# Side-chain swaps in an antibody Fv against a helix-turn-helix domain protein

The target was a helix-turn-helix domain protein from Bacteroidales.

Target sequence, possibly one domain of the protein: MKSPIELYVSKKAKEHRLAKGWSLRYLADCMNVSHTFIKNIEDPESDKAYNLDHINMLAKVFECKISDLLPTYPLD

Starting antibody Fv, numbered sequentially along each chain: VH: QVQLVQSGAEVKKPGASVKVSCKASGYTFTKFSINWVRQAPGQGLEWMGEINFKLDRTYYDEKFQGRVTMTRDTSISTAYMELSRLRSDDTAVYYCARGAKPSDRPLAYWGQGTTVTVSS VL: DIQMTQSPSFLSASVGDRVTITCRASQSIDNFLAWYQQKPEKAPKRLIYKATTLSSGVPSRFSGSGSGTEFTLTISSLQPEDFATYYCQQYDGIFYTFGQGTKLEIK

The predicted pose of the binder on its target:
């Protein structure tokens, strides 16, 4: 089960992916990870989550700020 | 008005190389990937590769790996596709194309095409 | 590598007819499918993306349907300017694949 911050990041990244009109496979290819890895991260019932290096790469790939993928304040 | 204007027709012998240019105007060149697609006479469309200018990466279809090089010159908003060791079955019209918006994948704007003829 | 197979390869029809063209993917591509129209000596024109979304300026007689592995392009009432070759194209990953094309001719 993902933590609240892990769920937040997964949701934000999915929003960016959908806004660009990208498939799971295209994002996975851009990040050099498996399609299944992205699929599991976007499943809220999975325990898979982005780590810090992934979040850095997401920001590069989406051309957004790292902070755009993170909450401003701590989550409970 | 987005435009992609390609270089003129080329006639080449087998074993030679060809470099097709695609000059962009009407938009910020560096925000969009450029794709290259070819079409042999009477045949369908064949994707060759993509230059992702923003990520500074190129992706080639397996069929062309080792023979194709895609480059760009941002100072003149021009993309290039070079195909080496030409064969007669490389005779085709070569197109450059881009998406409608930055990061869009489906190809909305196309160049006029460049005919490359490979004959002995 | 995702193979795209169109059927039919050739279609003869009259103005006013309803025509359908199908495209099958060798594996699921969800809805990441585009349709293009190409007239002789011209570059392709994008008609549809995301399987069902019409590109700007495309007449409403064109429609797309399907998801996963099977997709259909429909022209509800064929017009004289619609005689062309039609291509489907997958964009699920970085590597694009086009169908072999369907030539639509006047009967």
């Amino acid at each position: 089960m993902k933590s609240p911050i892990e769920l937040y990041v997964s949701k934000k990244a999915k929003e960016h992916r959908l806004a660009k009109g990208w498939s799971l496979r295209y994002l996975a290819d851009c990040m050099n990870v498996s399609h299944t890895f992205i699929k599991n991260i976007e499943d809220p019932e999975s325990d898979k989550a982005y780590n810090l290096d992934h979040i850095n790469m997401l920001a590069k790939v989406f051309e957004c700020k790292i902070s755009d993928l993170l909450p401003t304040y701590p989550l409970d | 008005q987005v435009q992609l204007v390609q270089s003129g027709a080329e006639v080449k012998k087998p074993g030679a190389s060809v470099k097709v240019s695609c000059k962009a105007s009407g938009y910020t060149f560096t925000k969009f990937s450029i794709n290259w697609v070819r079409q042999a006479p009477g045949q369908g469309l064949e994707w060759m590769g993509e230059i992702n200018f923003k990520l500074d990466r190129t992706y080639y279809d397996e069929k062309f790996q080792g023979r194709v090089t895609m480059t760009r010159d941002t100072s003149i908003s021009t993309a290039y596709m070079e195909l080496s060791r030409l064969r007669s079955d490389d005779t085709a019209v070569y197109y450059c194309a881009r998406g409608a918006k930055p990061s869009d994948r489906p190809l909305a704007y196309w160049g006029q095409g460049t005919t490359v003829t490979v004959s002995s | 590598d995702i193979q795209m197979t169109q059927s039919p390869s050739f279609l003869s029809a009259s103005v006013g007819d309803r025509v359908t063209i199908t495209c099958r993917a060798s594996q699921s591509i969800d809805n990441f499918l585009a349709w293009y129209q190409q007239k002789p000596e011209k570059a392709p024109k994008r008609l549809i993306y995301k399987a069902t979304t019409l590109s700007s300026g495309v007449p409403s007689r064109f429609s797309g349907s399907g998801s996963g592995t099977e997709f259909t392009l429909t022209i509800s009432s064929l017009q004289p300017e619609d005689f062309a070759t039609y291509y489907c194209q997958q964009y699920d990953g970085i590597f694009y694949t086009f169908g072999q094309g369907t030539k639509l001719e006047i009967k």

None of these binders was made or assayed; all structures and outcomes are predictions.

## Trial 1

In our computational screen, heavy-chain S103I with R105Y was predicted to weaken binding greatly. In the starting design, S103 had hydrogen-bonded to target K20 and, through the backbone, to target W22, while R105 lay against target W22 and Y26. Isoleucine has no hydroxyl to offer a lysine, but the variant could not be placed reliably, so the cause stayed uncertain. The starting design remained the incumbent.

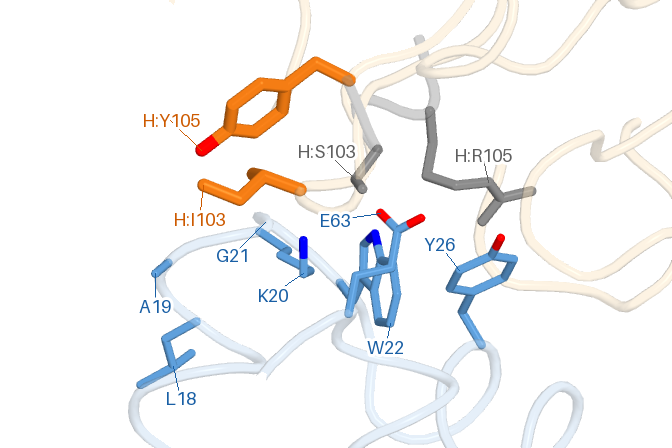
Heavy-chain S103I and R105Y overlaid on the earlier pose near target K20, W22 and Y26, with old side chains gray, new ones orange and target residues blue. The close-ups each come from a single predicted structure, whose polar contacts are dashed; the text goes by what most predictions agree on, which may be fewer bonds.

## Trial 2

Adding heavy-chain S103D and light-chain I94V was expected to make binding tighter. D103 replaced the hydrogen bond to target K20 with a salt bridge and kept the contacts with target W22, although it sat near the like-charged target E63. V94 met target Y26 and D29 as isoleucine had. The new charge pair was the likelier cause, though it was not tested alone. Both swaps were carried forward.

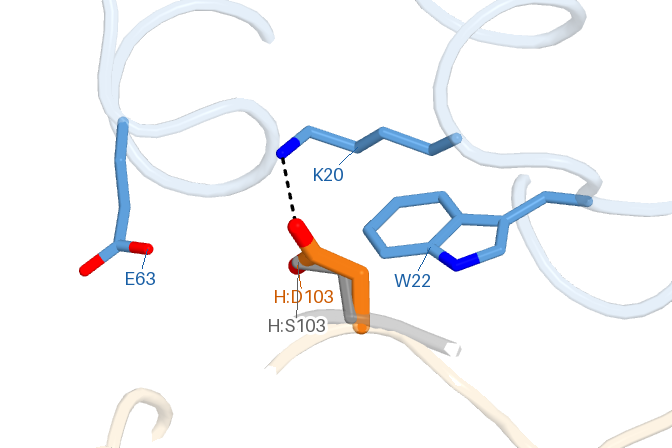
Heavy-chain S103D beside target K20, W22 and E63.

## Trial 3

With heavy-chain L55M and light-chain K50E and G93N, the predicted result was a large loss of binding. L55 had rested on target C30 and V61, K50 had no steady partner, and G93 had grazed target S23, R25, Y26 and D29. No dependable structure emerged to show which swap mattered, and the incumbent stood.

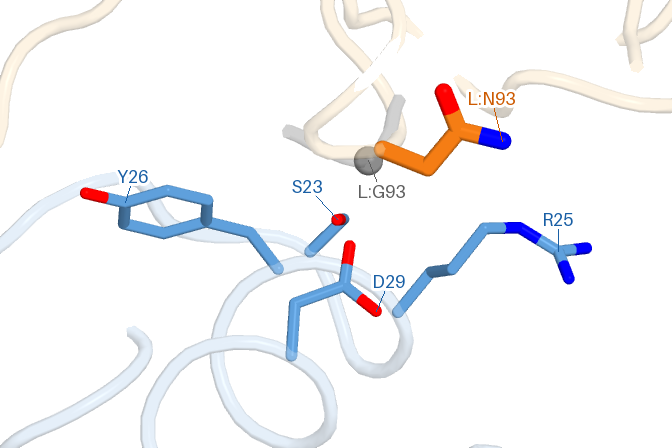
Light-chain G93N overlaid on the earlier pose among target S23, R25, Y26 and D29.

## Trial 4

The light-chain D92Y, G93S and V94H variant's modelled engagement with the target faded. Y92 still touched target R25 but gave up the salt bridge to it, along with a backbone hydrogen bond to target Y26. H94 lost the backbone hydrogen bond to target D29. S93 gained contact with target R25, apparently too little to repay these polar losses. None of the swaps was kept.

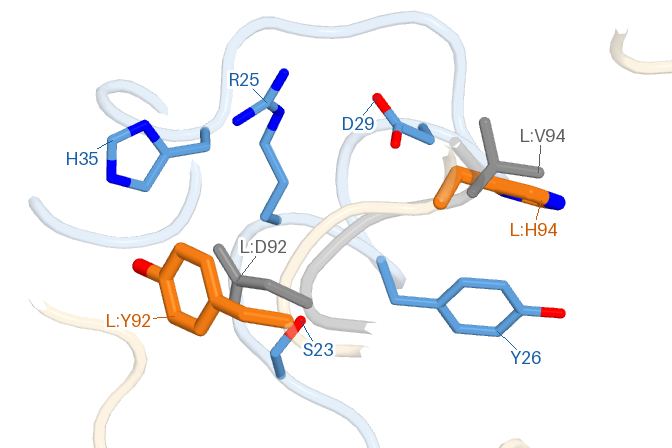
Light-chain D92Y and V94H with target S23, R25, Y26 and D29.

## Trial 5

Heavy-chain L55F with light-chain G93Y was predicted to weaken binding sharply. One aromatic ring replaced the leucine against target C30 and V61, and another replaced the glycine skirting the target helix that bears R25 and Y26. Crowding was plausible at either site, but there was no trustworthy pose to confirm it. The incumbent was retained.

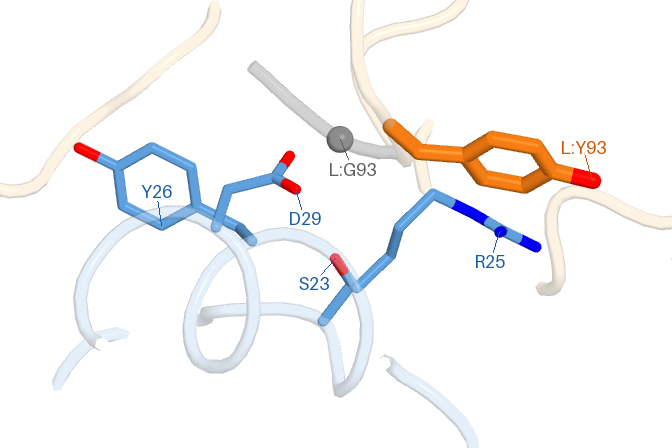
Light-chain G93Y overlaid on the earlier pose near target S23, R25, Y26 and D29.

## Trial 6

Adding light-chain F32S and G93L was expected to make binding much weaker. F32 had leaned on target W22 and S23 with a broad nonpolar face that serine cannot supply, while leucine added bulk where glycine had just reached the target. Either change could have contributed, as the variant's placement was unresolved. Both were dropped.

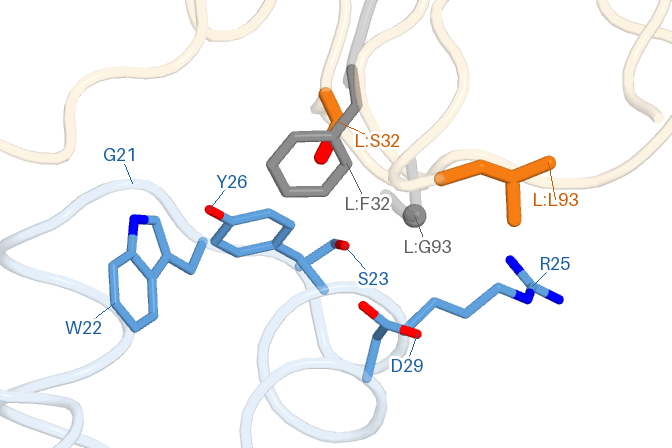
Light-chain F32S and G93L with target W22, S23, R25, Y26 and D29.

## Trial 7

When the binder took on heavy-chain F53K, K54V and A108Y, the computed result was a large improvement in binding. F53 had lacked a steady partner, but K53 took over the salt bridge to target E63 from position 54, where valine now nestled against target V61. Heavy-chain N52 gained a hydrogen bond to target Y26, and heavy-chain L55 lost contact with target C30. Position 108 made no lasting target contact before or after.

Moving the lysine along the loop seemingly preserved the charge pair while freeing a site for hydrophobic contact, although no swap was isolated. All three entered the incumbent.

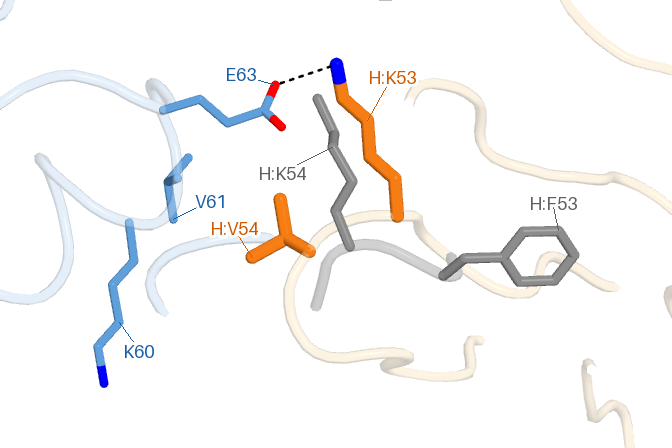
Heavy-chain F53K and K54V beside target K60, V61 and E63.

## Trial 8

In the screen, heavy-chain K53S, Y59P and R105K were predicted to weaken binding greatly. Serine removed the charge facing target E63, and proline could not reproduce the hydrogen bond from Y59 to the backbone of target D29. Lysine stayed positive but lacked the flat guanidinium group of R105, which had hydrogen-bonded to target Y26. These remained possible causes, since no reliable complex was obtained. The incumbent held.

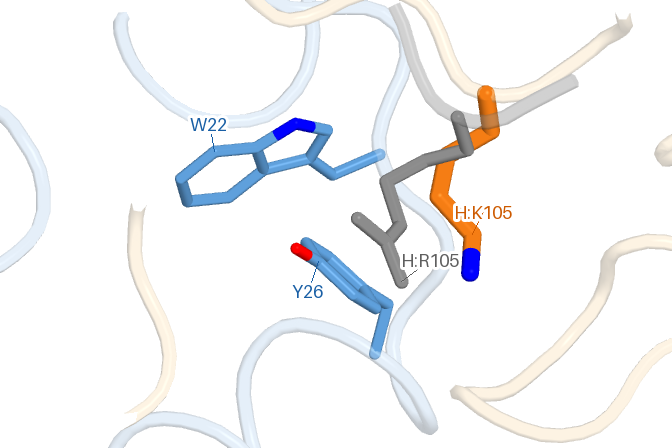
Heavy-chain R105K beside target W22 and Y26.

## Trial 9

Introducing heavy-chain K53I and light-chain S28I was expected to make binding far weaker. K53 had paired with target E63, whereas S28 had only brushed target R25. Removal of the salt bridge was the more natural explanation, though the variant's geometry was uncertain. Neither swap was adopted.

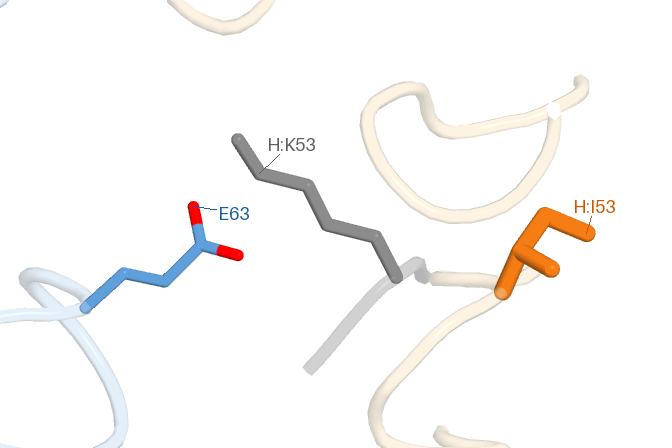
Heavy-chain K53I overlaid on the earlier pose next to target E63.

## Trial 10

With heavy-chain R105T and light-chain D92R and G93E, the predicted result was a severe loss of binding. Threonine was much shorter than the arginine that had reached target Y26. D92R reversed the charge facing target R25, and G93E put an acid where glycine had skimmed both R25 and D29 of the target. Lost contact and repulsion were plausible, but no convincing pose was found. The incumbent was unchanged.

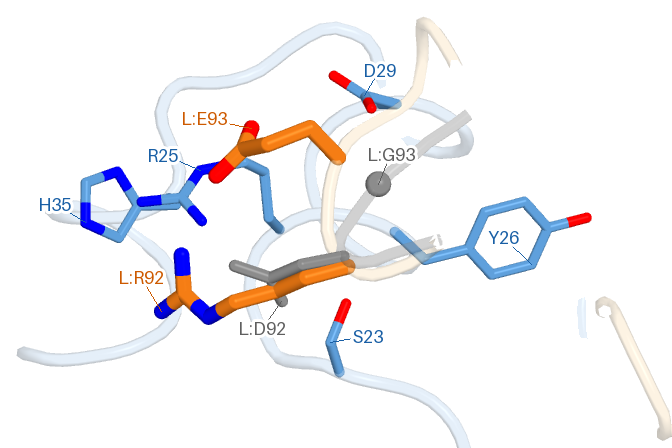
Light-chain D92R and G93E overlaid on the earlier pose near target S23, R25, Y26 and D29.

## Trial 11

For the heavy-chain D103A and light-chain D92E variant, modelled engagement with the target declined. A103 kept the backbone hydrogen bond to target W22 but lost its packing there and the salt bridge to target K20. E92 preserved the salt bridge to target R25 and added a backbone hydrogen bond to target S23. This pointed toward the alanine, suggesting that D103 was worth its proximity to target E63. Both swaps were set aside.

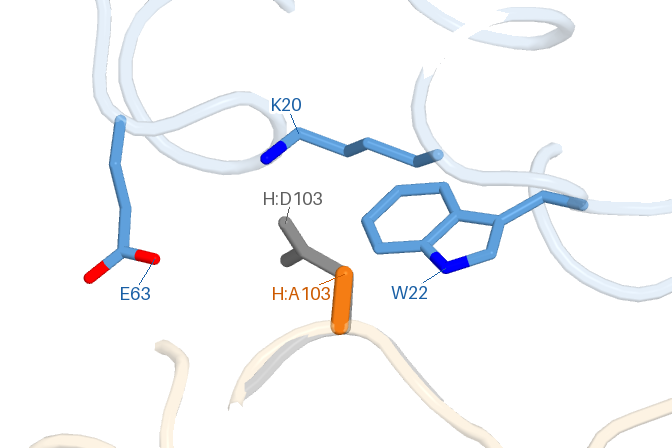
Heavy-chain D103A with target K20, W22 and E63.

## Trial 12

Heavy-chain K53L, V54K and D103S were predicted to weaken binding substantially. The salt bridge to target E63 returned to position 54, leaving L53 without a steady partner and removing the valine's contact with target V61. S103 offered target K20 a hydrogen bond in place of a salt bridge. The binder also shifted, and heavy-chain N52 lost its bond to target Y26. Pairing with target E63 was apparently insufficient by itself, and the incumbent stayed.

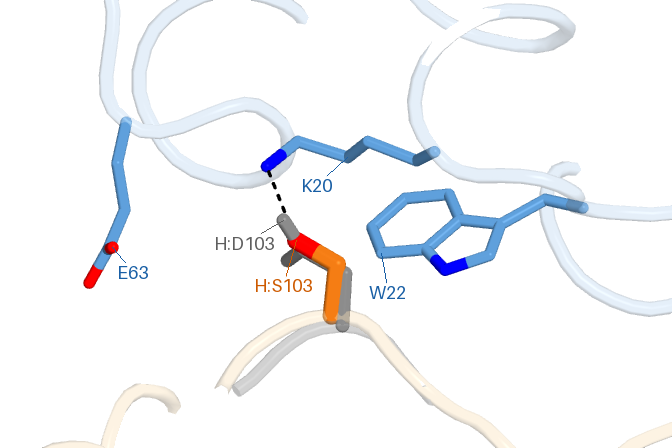
Heavy-chain D103S with target K20, W22 and E63.

## Trial 13

Adding light-chain G93R and V94R was expected to make binding much weaker. R94 formed a salt bridge with target D29, and light-chain D30 gained one with target R25. However, R93 brought a positive charge against that same target arginine, position 94 lost its backbone hydrogen bond to target D29, and heavy-chain N52 lost its bond to target Y26. These costs appeared to outweigh the new charge pairs, and the swaps were discarded.

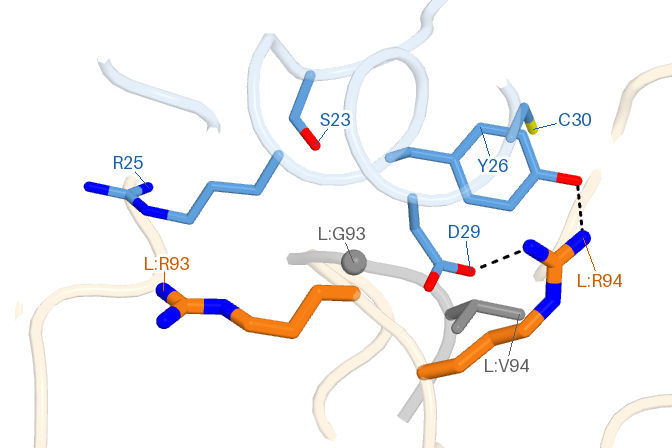
Light-chain G93R and V94R among target S23, R25, Y26, D29 and C30.

## Trial 14

When the binder took on heavy-chain K53E and Y59E and light-chain D92K, the computed result was a large loss of binding. The charges that had paired with target E63 and R25 were both reversed, and an acid replaced the tyrosine bonded to the backbone of target D29. Repulsion was a reasonable inference, though the variant had no well-defined position on the target. The incumbent remained.

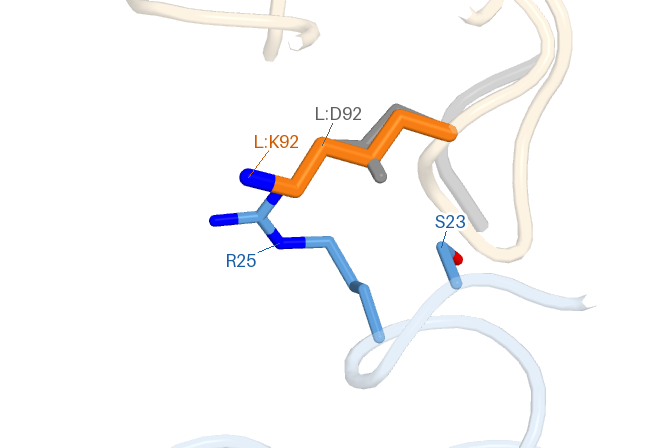
Light-chain D92K overlaid on the earlier pose beside target S23 and R25.

## Trial 15

With heavy-chain T58I and light-chain F95L and Y96R, modelled engagement with the target intensified. Of the old residues, only F95 had even grazed the target, at D29, and none of the new ones made steady contact. Heavy-chain V54, however, gained packing against target W22 and C30. An indirect adjustment of the loops was possible, but contacts at the swapped sites did not explain the gain. All three swaps were carried forward.

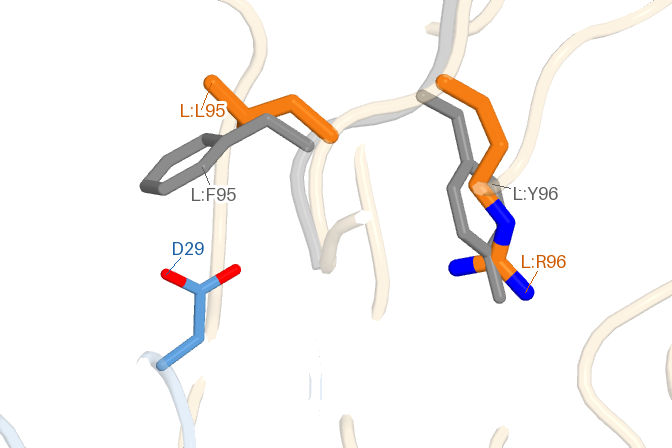
Light-chain F95L and Y96R with target D29.

## Trial 16

In the screen, heavy-chain R57F with light-chain G93D and V94L was predicted to weaken binding greatly. Phenylalanine could not replace the hydrogen bond from R57 to the backbone of target C30. Aspartate introduced an acid near target D29, and leucine reshaped the side chain lying against target Y26 and D29. The pose was too uncertain to separate these effects, and none of the swaps was retained.

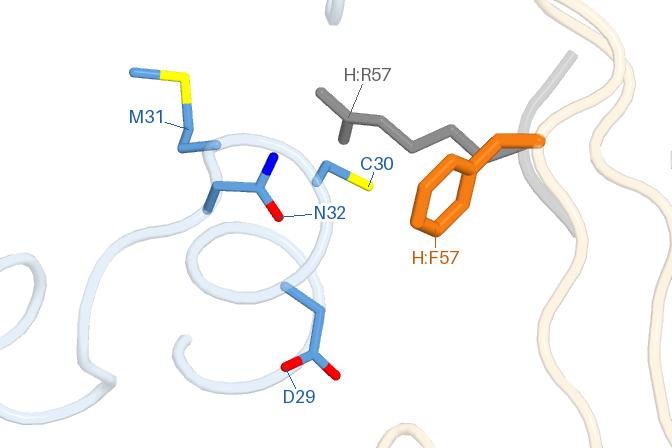
Heavy-chain R57F overlaid on the earlier pose near target D29, C30, M31 and N32.

## The final design and the target's preferences

The best design was the incumbent from trial 15, predicted to bind far better than the start and modelled with a confident interface. It carried heavy-chain F53K, K54V, T58I, S103D and A108Y, and light-chain I94V, F95L and Y96R.

Final sequence: VH: QVQLVQSGAEVKKPGASVKVSCKASGYTFTKFSINWVRQAPGQGLEWMGEINKVLDRIYYDEKFQGRVTMTRDTSISTAYMELSRLRSDDTAVYYCARGAKPDDRPLYYWGQGTTVTVSS VL: DIQMTQSPSFLSASVGDRVTITCRASQSIDNFLAWYQQKPEKAPKRLIYKATTLSSGVPSRFSGSGSGTEFTLTISSLQPEDFATYYCQQYDGVLRTFGQGTKLEIK

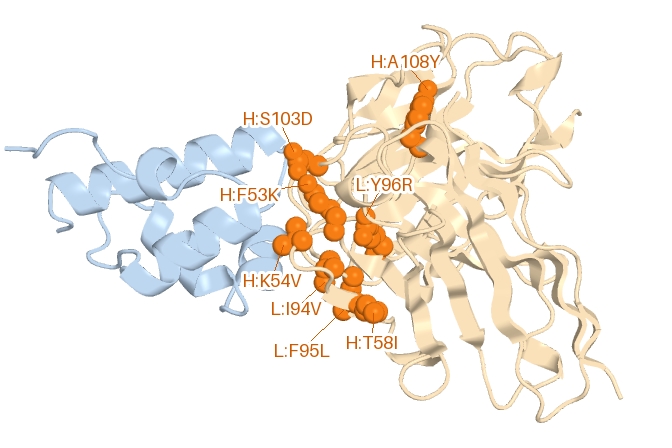
The final complex, with the target pale blue, the binder pale orange and side chains that differ from the start as orange spheres.

Because every trial combined swaps, the preferences at single positions were inferences. The predictions favored complementary charges at specific sites: lysine at heavy-chain 53 for target E63, aspartate at heavy-chain 103 for target K20, and an acid at light-chain 92 for target R25.

They also favored close packing around target W22 and Y26. A compact valine at heavy-chain 54 met target W22, C30 and V61, while heavy-chain R105 lay against both target aromatics. The ring of light-chain F32 covered target W22 and S23, and a branched aliphatic residue at light-chain 94 fitted against target Y26 and D29. Heavy-chain L55 rested on target K60, and heavy-chain N52 and R57 supplied hydrogen bonds to target Y26 and the backbone of target C30, respectively.

Glycine was the safest choice at light-chain 93, since every variant that replaced it fared worse. The predictions disfavored removing or reversing the paired charges, placing a positive side chain beside target R25, and trading established hydrogen bonds for extra bulk or charge.